Interface edits in a minibinder against a lipoprotein

Target lipoprotein (possibly one domain): MRNFLIILSILLSSCNPLAKNEKENFKDMALKNLTYSHMDGMSGDIFKFNLETTDDLKNFYQNGNYKYSHFKCDNIKNYLIVGAISVEGEKLKNGKYTLSGYFKVCEDESMNVCIAKNQLEKLLTSNMSCRVVFGGLLQSSKVVVDSILVSKEAIRKSNFQ

Starting binder, 63 residues: SFAYPFDEIYKFFKKEMDKALKKLSYEEALKEVLKKVKKEFKLSEEDLREIKNHLIIFYYILN

Computed backbone of the complex, before any changes:
Amino acid sequence: MRNFLIILSILLSSCNPLAKNEKENFKDMALKNLTYSHMDGMSGDIFKFNLETTDDLKNFYQNGNYKYSHFKCDNIKNYLIVGAISVEGEKLKNGKYTLSGYFKVCEDESMNVCIAKNQLEKLLTSNMSCRVVFGGLLQSSKVVVDSILVSKEAIRKSNFQ
Amino acid sequence: SFAYPFDEIYKFFKKEMDKALKKLSYEEALKEVLKKVKKEFKLSEEDLREIKNHLIIFYYILN
């Protein structure tokens, strides 16, 4: 049994070659409709948004057999930006796709302790550069979209629903 | 961790939550539906813990 577990761990480590065939950093993506929300019963507050793109991220996600889609930004002090994107997007009349997403500011990836409005206003004072990351059980994470701007102006406007 | 794409798990979660909320409070519905998700997709406790908050948040923002 111990040897079987070691072999399984080695196999998990070697799945990176499959992810290498996943390429292309998609570049035509814009974040829109950034909206602050409070959720009763959860630690900290949430930012909701839409991503608009000409790229068929759903098809790419499915063909790559990915299991999750995360939204990430650079850390702020000791805090993480924790978020996700739904790849079940909707095609708009103009031919673009729209995908729903969110992020929170938290101490940990599991969102056990997250930051609420008053602290968020003090922390989120600069523009953020963010990215979409696909991943799976036996695959390396893949940055599929980067350089997504979350401006401090959009953040300020999101507080006035 | 889990064999299915998150969006597939979420579709099942949403379907069961919409049904459960017809008869149960939000808290009761959530507890019942998370048990169903765990069984349907054969998730470990660790897997469920990892995705639980994402399921809750997507249900909130998409409905």

The starting binder met the target in two places. Its N-terminal loop and first helix lay against target Lys67 and Glu88, while its third helix covered strands and loops bearing target Met39, Met42, Ala84, Tyr102 and Met111. All structures and outcomes described here were predicted by computation, not measured. Each design was made from and compared with the baseline, the best design up to that point.

1. F2W was predicted to be roughly binding-neutral and was not kept. In the binder's N-terminal loop, Phe2 had only grazed the target, whereas Trp2 packed against target Tyr68 and His70 and hydrogen-bonded to Tyr68 through its backbone. Binder Asp7 switched partners and binder Ala3 lost its bond to target Lys67, possibly offsetting the new packing.

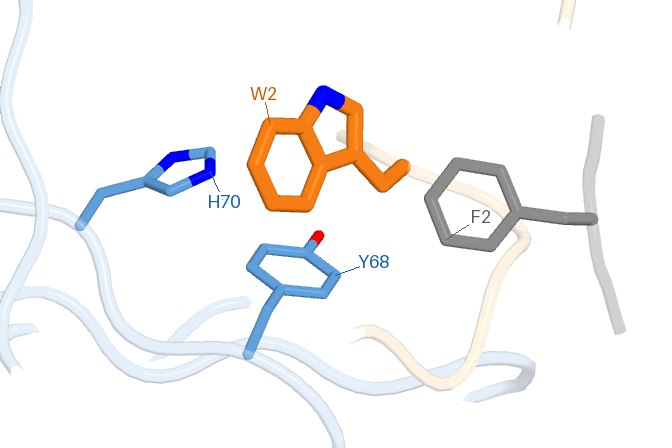
F2W near target Tyr68 and His70, with the old binder overlaid on the new pose (old side chain gray, new orange, target residues blue). The close-ups each come from a single predicted structure, whose polar contacts are dashed; the text follows the consensus of the predictions, so the two can differ.

2. H54L was expected to reduce binding sharply. In the binder's third helix, His54 had hydrogen-bonded to target Tyr102 and packed against it and Met111. The variant could not be placed reliably, so a need for histidine's combination of ring shape and polarity remained conjecture.

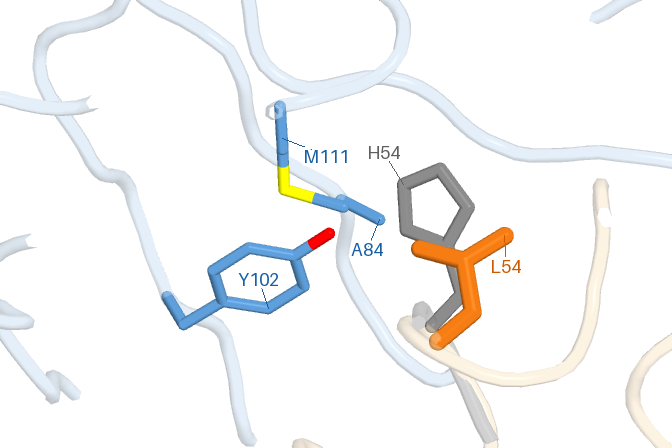
H54L with target Ala84, Tyr102 and Met111.

3. D7K/L62Y was modelled as binding far worse than the baseline. The edits reversed the charge of binder Asp7, a first-helix residue bonded to the backbone of target Val87 and Glu88, and enlarged binder Leu62 near target Ser100. No dependable pose emerged to explain the result.

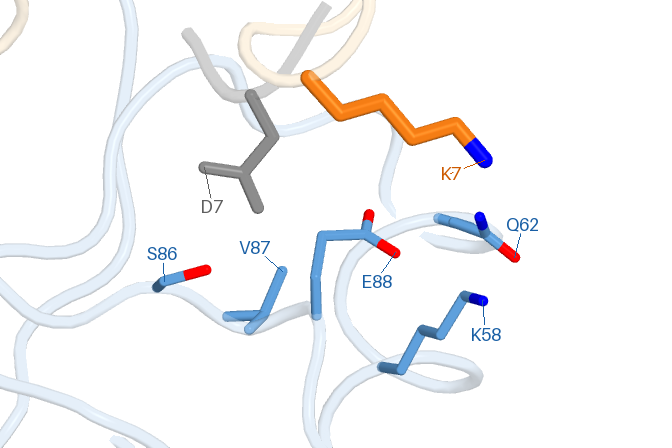
D7K with target Ser86, Val87 and Glu88.

4. For P5N, the computed change in binding was a decrease. Pro5 in the binder's loop had rested against target Lys67, which asparagine only brushed. Proline's rigid ring may have both supplied packing and steadied the loop.

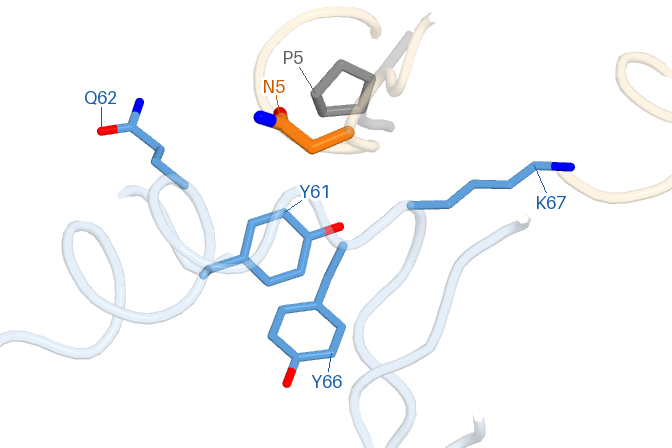
P5N with target Tyr61, Gln62, Tyr66 and Lys67.

5. With D7L/I61V in place, predicted binding was much weaker. Binder Leu7 still touched target Glu88 but could not make aspartate's hydrogen bonds. In the third helix, binder Val61 kept contact with target Lys48 but not Tyr102. The two effects could not be separated.

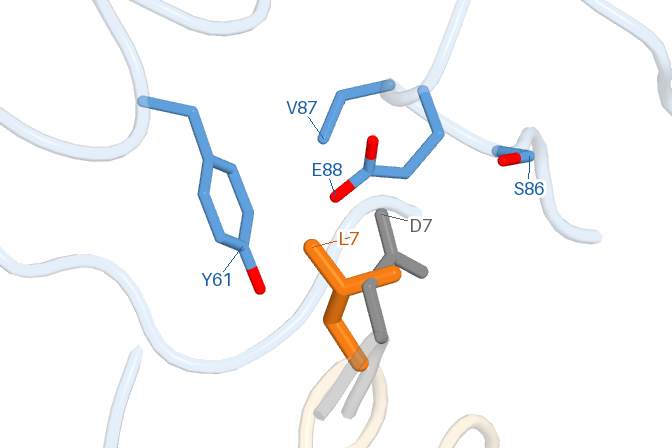
D7L with target Tyr61, Val87 and Glu88.

6. F58Y was a predicted loss for binding. In the binder's third helix, Phe58 had packed against target Ala84, Ile85, Ser86 and Tyr102, of which tyrosine kept only Ala84 and Ser86. The binder shifted and lost backbone bonds to target Lys67, suggesting that the added hydroxyl fitted poorly.

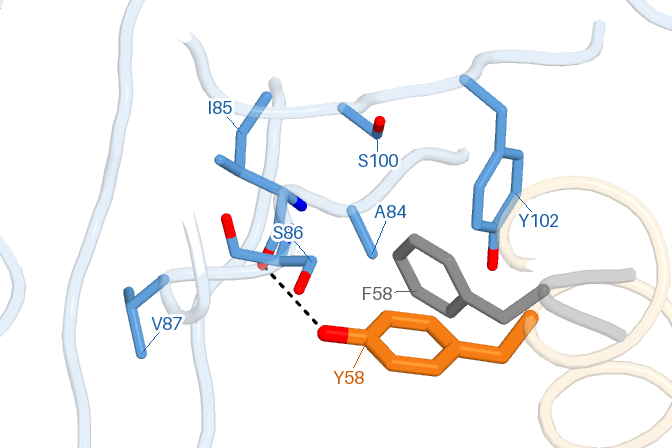
F58Y with target Ala84, Ile85, Ser86 and Tyr102.

7. I61N was expected to lower binding greatly. Binder Ile61 had lain against target Lys48 and Tyr102. Asparagine hydrogen-bonded to the lysine but left the tyrosine, and the pose moved. The polar bond apparently did not compensate for lost nonpolar packing.

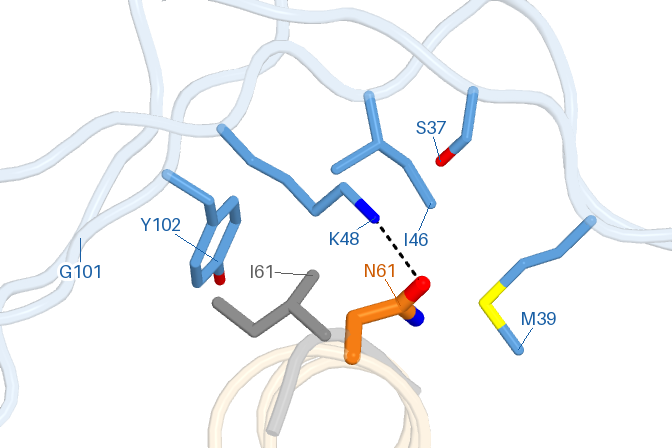
I61N with target Ile46, Lys48 and Tyr102.

8. Relative to the baseline, N53E/I61V was predicted to bind worse. In the binder's third helix, Glu53 exchanged asparagine's bond to the backbone of target Ser110 for a salt bridge with target Lys104, while binder Val61 kept isoleucine's partners. The pose shifted and binder Ala3 and Asp7 lost hydrogen bonds, which may have outweighed the new charge pair.

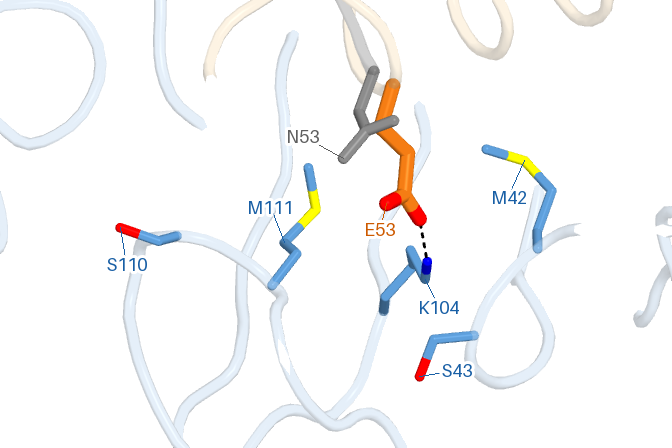
N53E with target Met42, Lys104, Ser110 and Met111.

9. For S1Q/F2W, computed binding increased, and this design became the baseline. Binder Ser1 had scarcely reached the target, whereas Gln1 hydrogen-bonded to the backbone of target Gly136 and Gln139. As in design 1, binder Trp2 engaged target Tyr68 and His70, and binder Asp7 turned to target Tyr61 and Lys67. Since F2W alone was neutral, the longer polar residue at position 1 appeared to make the difference, at least alongside tryptophan.

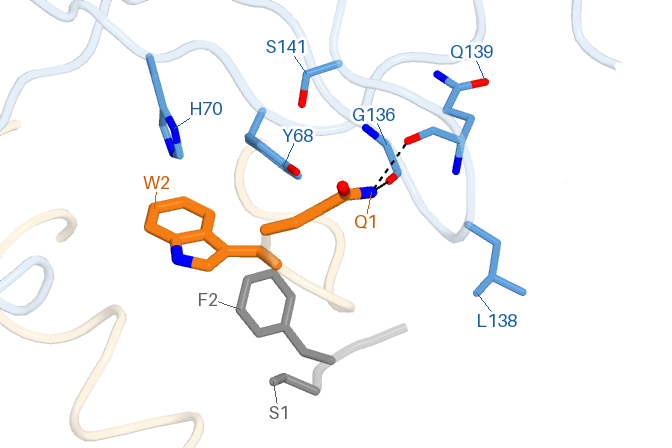
S1Q/F2W with target Tyr68, His70, Gly136 and Gln139, the old binder overlaid on the new pose.

10. With A3G/D7L, the binder was predicted to bind less well. Its loop residue Gly3 gained a backbone bond to target Lys67, but its Leu7 lay against target Glu88 instead of bonding to Tyr61 and Lys67. Binder Trp2 also came away from its partners, suggesting a rearranged loop.

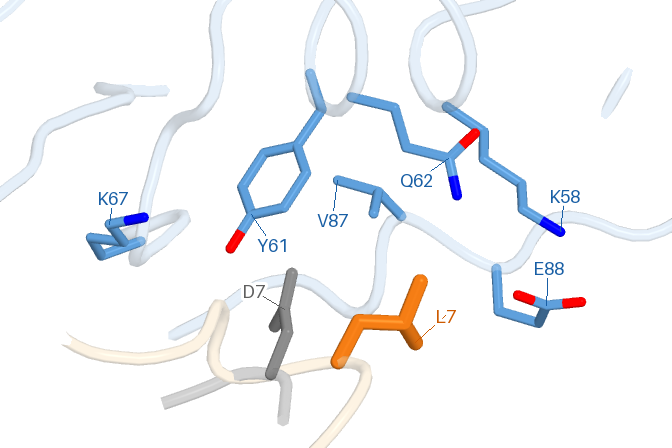
D7L with target Tyr61, Lys67 and Glu88.

11. D7N/N53K was a large predicted loss. Binder Asn7, although similar in size to aspartate, gave up the bonds to target Tyr61 and Lys67. Binder Lys53 lost contact with target Met42 and the bonds to the backbone of target Ser110 and Met111. The pose shifted, and either edit could have been responsible.

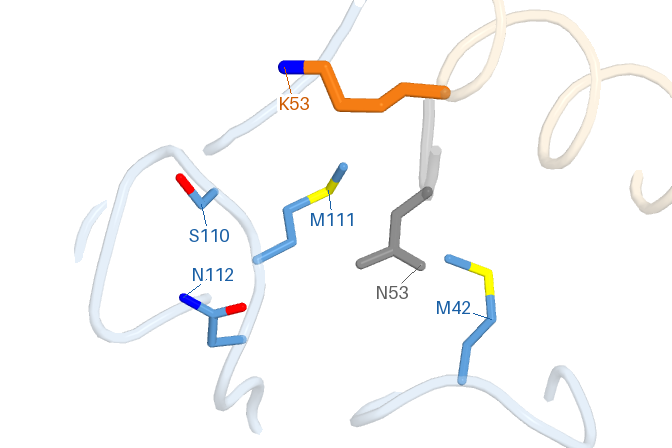
N53K with target Met42, Ser110, Met111 and Asn112.

12. W2K was expected to decrease binding. Binder Lys2 found no stable partner, the pose moved, and binder Asp7 left target Tyr61. A flexible, charged chain seemed a poor substitute for an aromatic ring against target Tyr68 and His70.

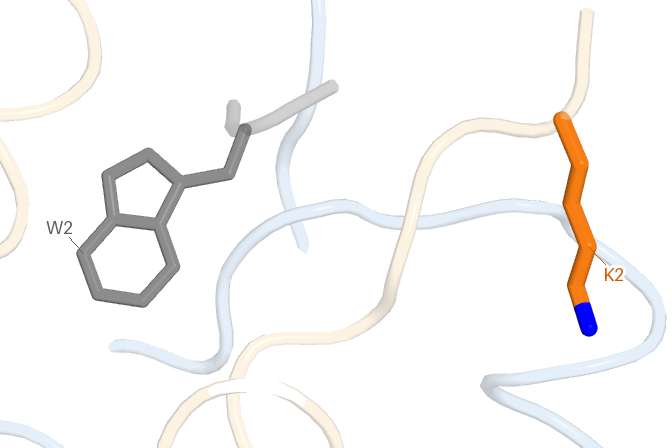
W2K with the old binder overlaid on the new pose and no target residue drawn.

13. Q1F/H54E was modelled as binding far worse than the baseline. Binder Phe1 lacked glutamine's hydrogen bonds, and neighbouring Trp2 disengaged. Binder Glu54 lost histidine's bond to target Tyr102 and its packing against target Met111. Both edits removed contacts, so neither could be singled out.

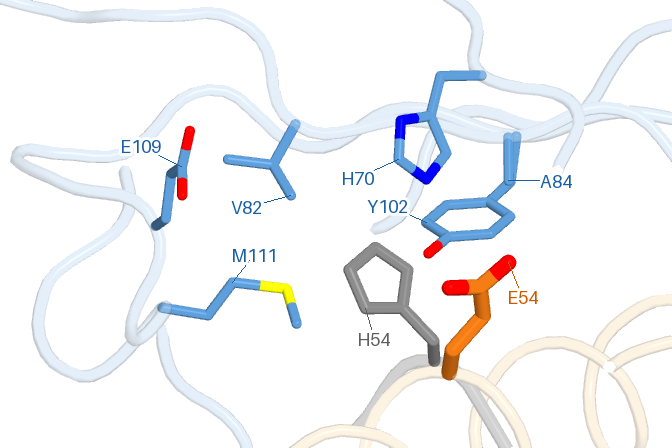
H54E with target Ala84, Tyr102, Glu109 and Met111.

14. For Y4L, computed binding fell. Both side chains at this binder loop position made only glancing contact around target Tyr68, so the contacts did not explain the decrease.

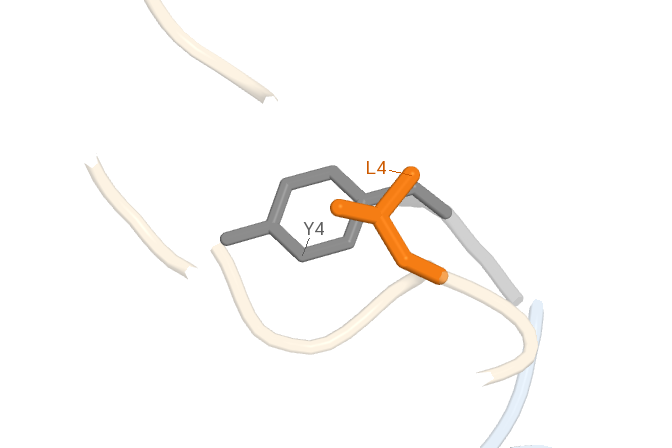
Y4L, with no target residue near enough to draw.

15. With L62F in place, predicted binding improved, and the edit was carried forward. Near the end of the binder's third helix, Leu62 had packed only against target Ser86, whereas Phe62 also reached target Ser100, Gly101 and Tyr102. The broad ring probably covered this strand surface more fully. Binder His54 meanwhile moved its hydrogen bond from target Tyr102 to the backbone of target Glu109.

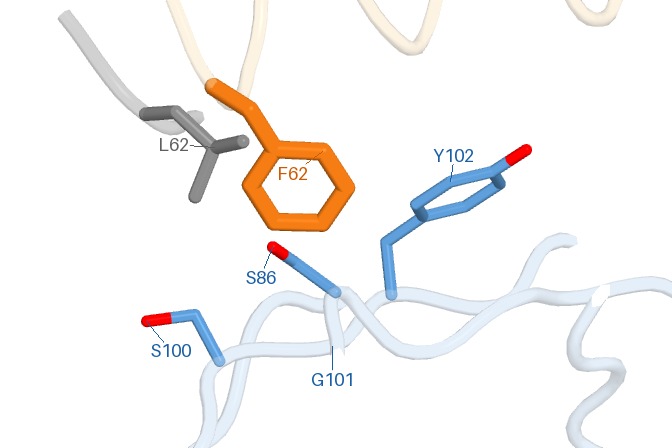
L62F with target Ser86, Ser100, Gly101 and Tyr102.

16. N53K/F62L was a loss for predicted binding. Binder Lys53 kept asparagine's contacts and added a bond to target Asn112, but binder Leu62 retreated to target Ser86 alone, and binder Gln1 and Trp2 lost hydrogen bonds. Undoing the previous edit likely contributed.

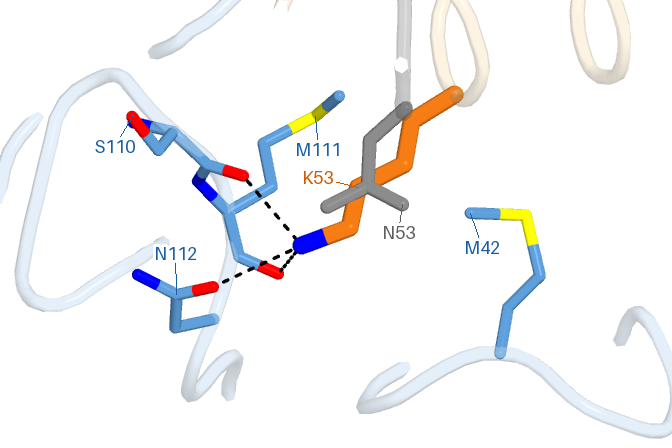
N53K beside target Met42, Ser110, Met111 and Asn112.

17. Q1N/N53K was expected to weaken binding substantially. The shorter binder Asn1 lay against target Leu137 without glutamine's hydrogen bonds, and binder Trp2 lost its partners. Binder Lys53 bonded to target Asn112 but no longer to the backbone of target Met111. Reach at position 1 may have mattered, although neither edit was tested alone.

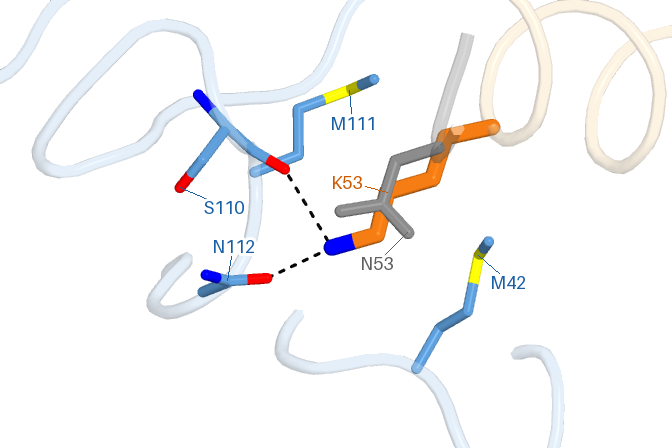
N53K near target Met42, Ser110, Met111 and Asn112.

18. I56V/I61V was predicted to bind better than the baseline, and both third-helix edits were kept. Binder Val56 contacted target Met39 instead of Met42, and binder Val61 exchanged target Ile46 for Tyr102 while retaining Lys48. Tyr26, in the binder's second helix, also reached target Met39. Together, the smaller nonpolar side chains may have let the helices settle more favorably.

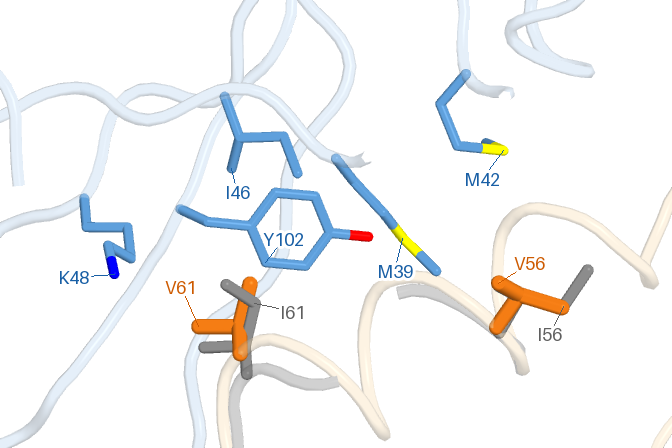
I56V/I61V with target Met39, Met42, Ile46, Lys48 and Tyr102.

19. For N53F/F62I, computed binding dropped steeply. Binder Phe53 kept only target Met42, losing the hydrogen bonds to target Ser110, Met111 and Asn112. Binder Ile62 merely skimmed target Ser100, and binder Trp2 disengaged. Losses at both edited positions plausibly contributed.

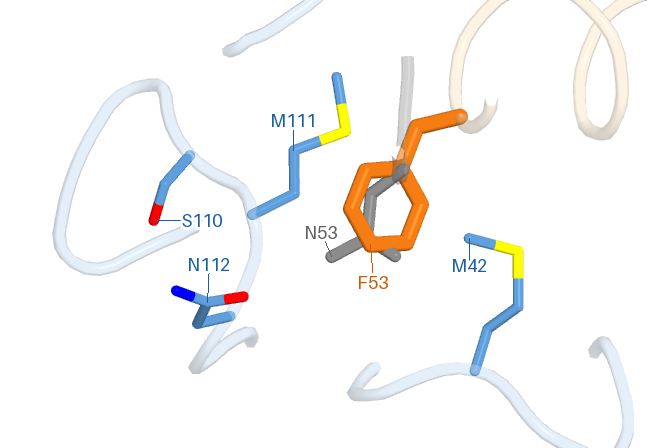
N53F with target Met42, Ser110, Met111 and Asn112.

Design 18 was the best overall, carrying S1Q/F2W/I56V/I61V/L62F. Its interface was modelled with confidence, and it was predicted to bind far better than the starting binder.

Final binder: QWAYPFDEIYKFFKKEMDKALKKLSYEEALKEVLKKVKKEFKLSEEDLREIKNHLVIFYYVFN

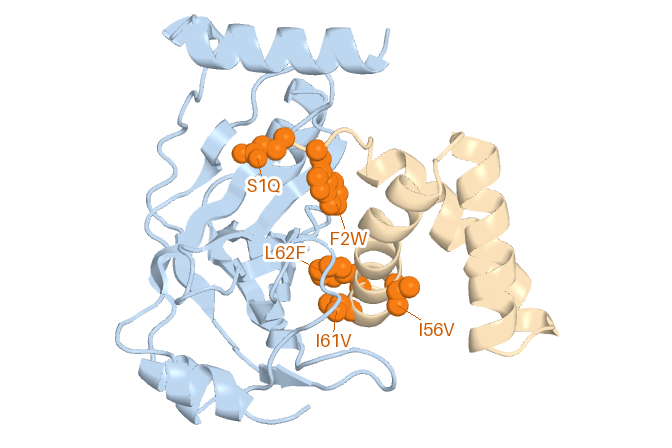
The final complex, with the target pale blue, the binder pale orange and side chains that differ from the start as orange spheres.

Against this target, the predictions favored a largely nonpolar face on the binder's third helix. Binder Ile57 and Tyr60, never varied, packed among the target's methionines. Phenylalanine was preferred at binder position 58, against target Ala84 and Ser86, and at 62, across target Ser100 to Tyr102. Valines at binder positions 56 and 61 were favored as a pair. Beside this face, binder Asn53 and His54 supplied hydrogen bonds to the target loop from Glu109 to Asn112.

At the binder's N-terminus, the predictions favored Gln1 reaching the target backbone, Trp2 against target Tyr68 and His70, retention of Tyr4 and Pro5, and Asp7 bonded to target Tyr61 and Lys67. Single edits argued against lysine at binder position 2, leucine at 4 or 54, asparagine at 5 or 61, and tyrosine at 58. Every design that replaced binder Asp7 or Asn53 was also predicted to bind worse, although each carried a second edit.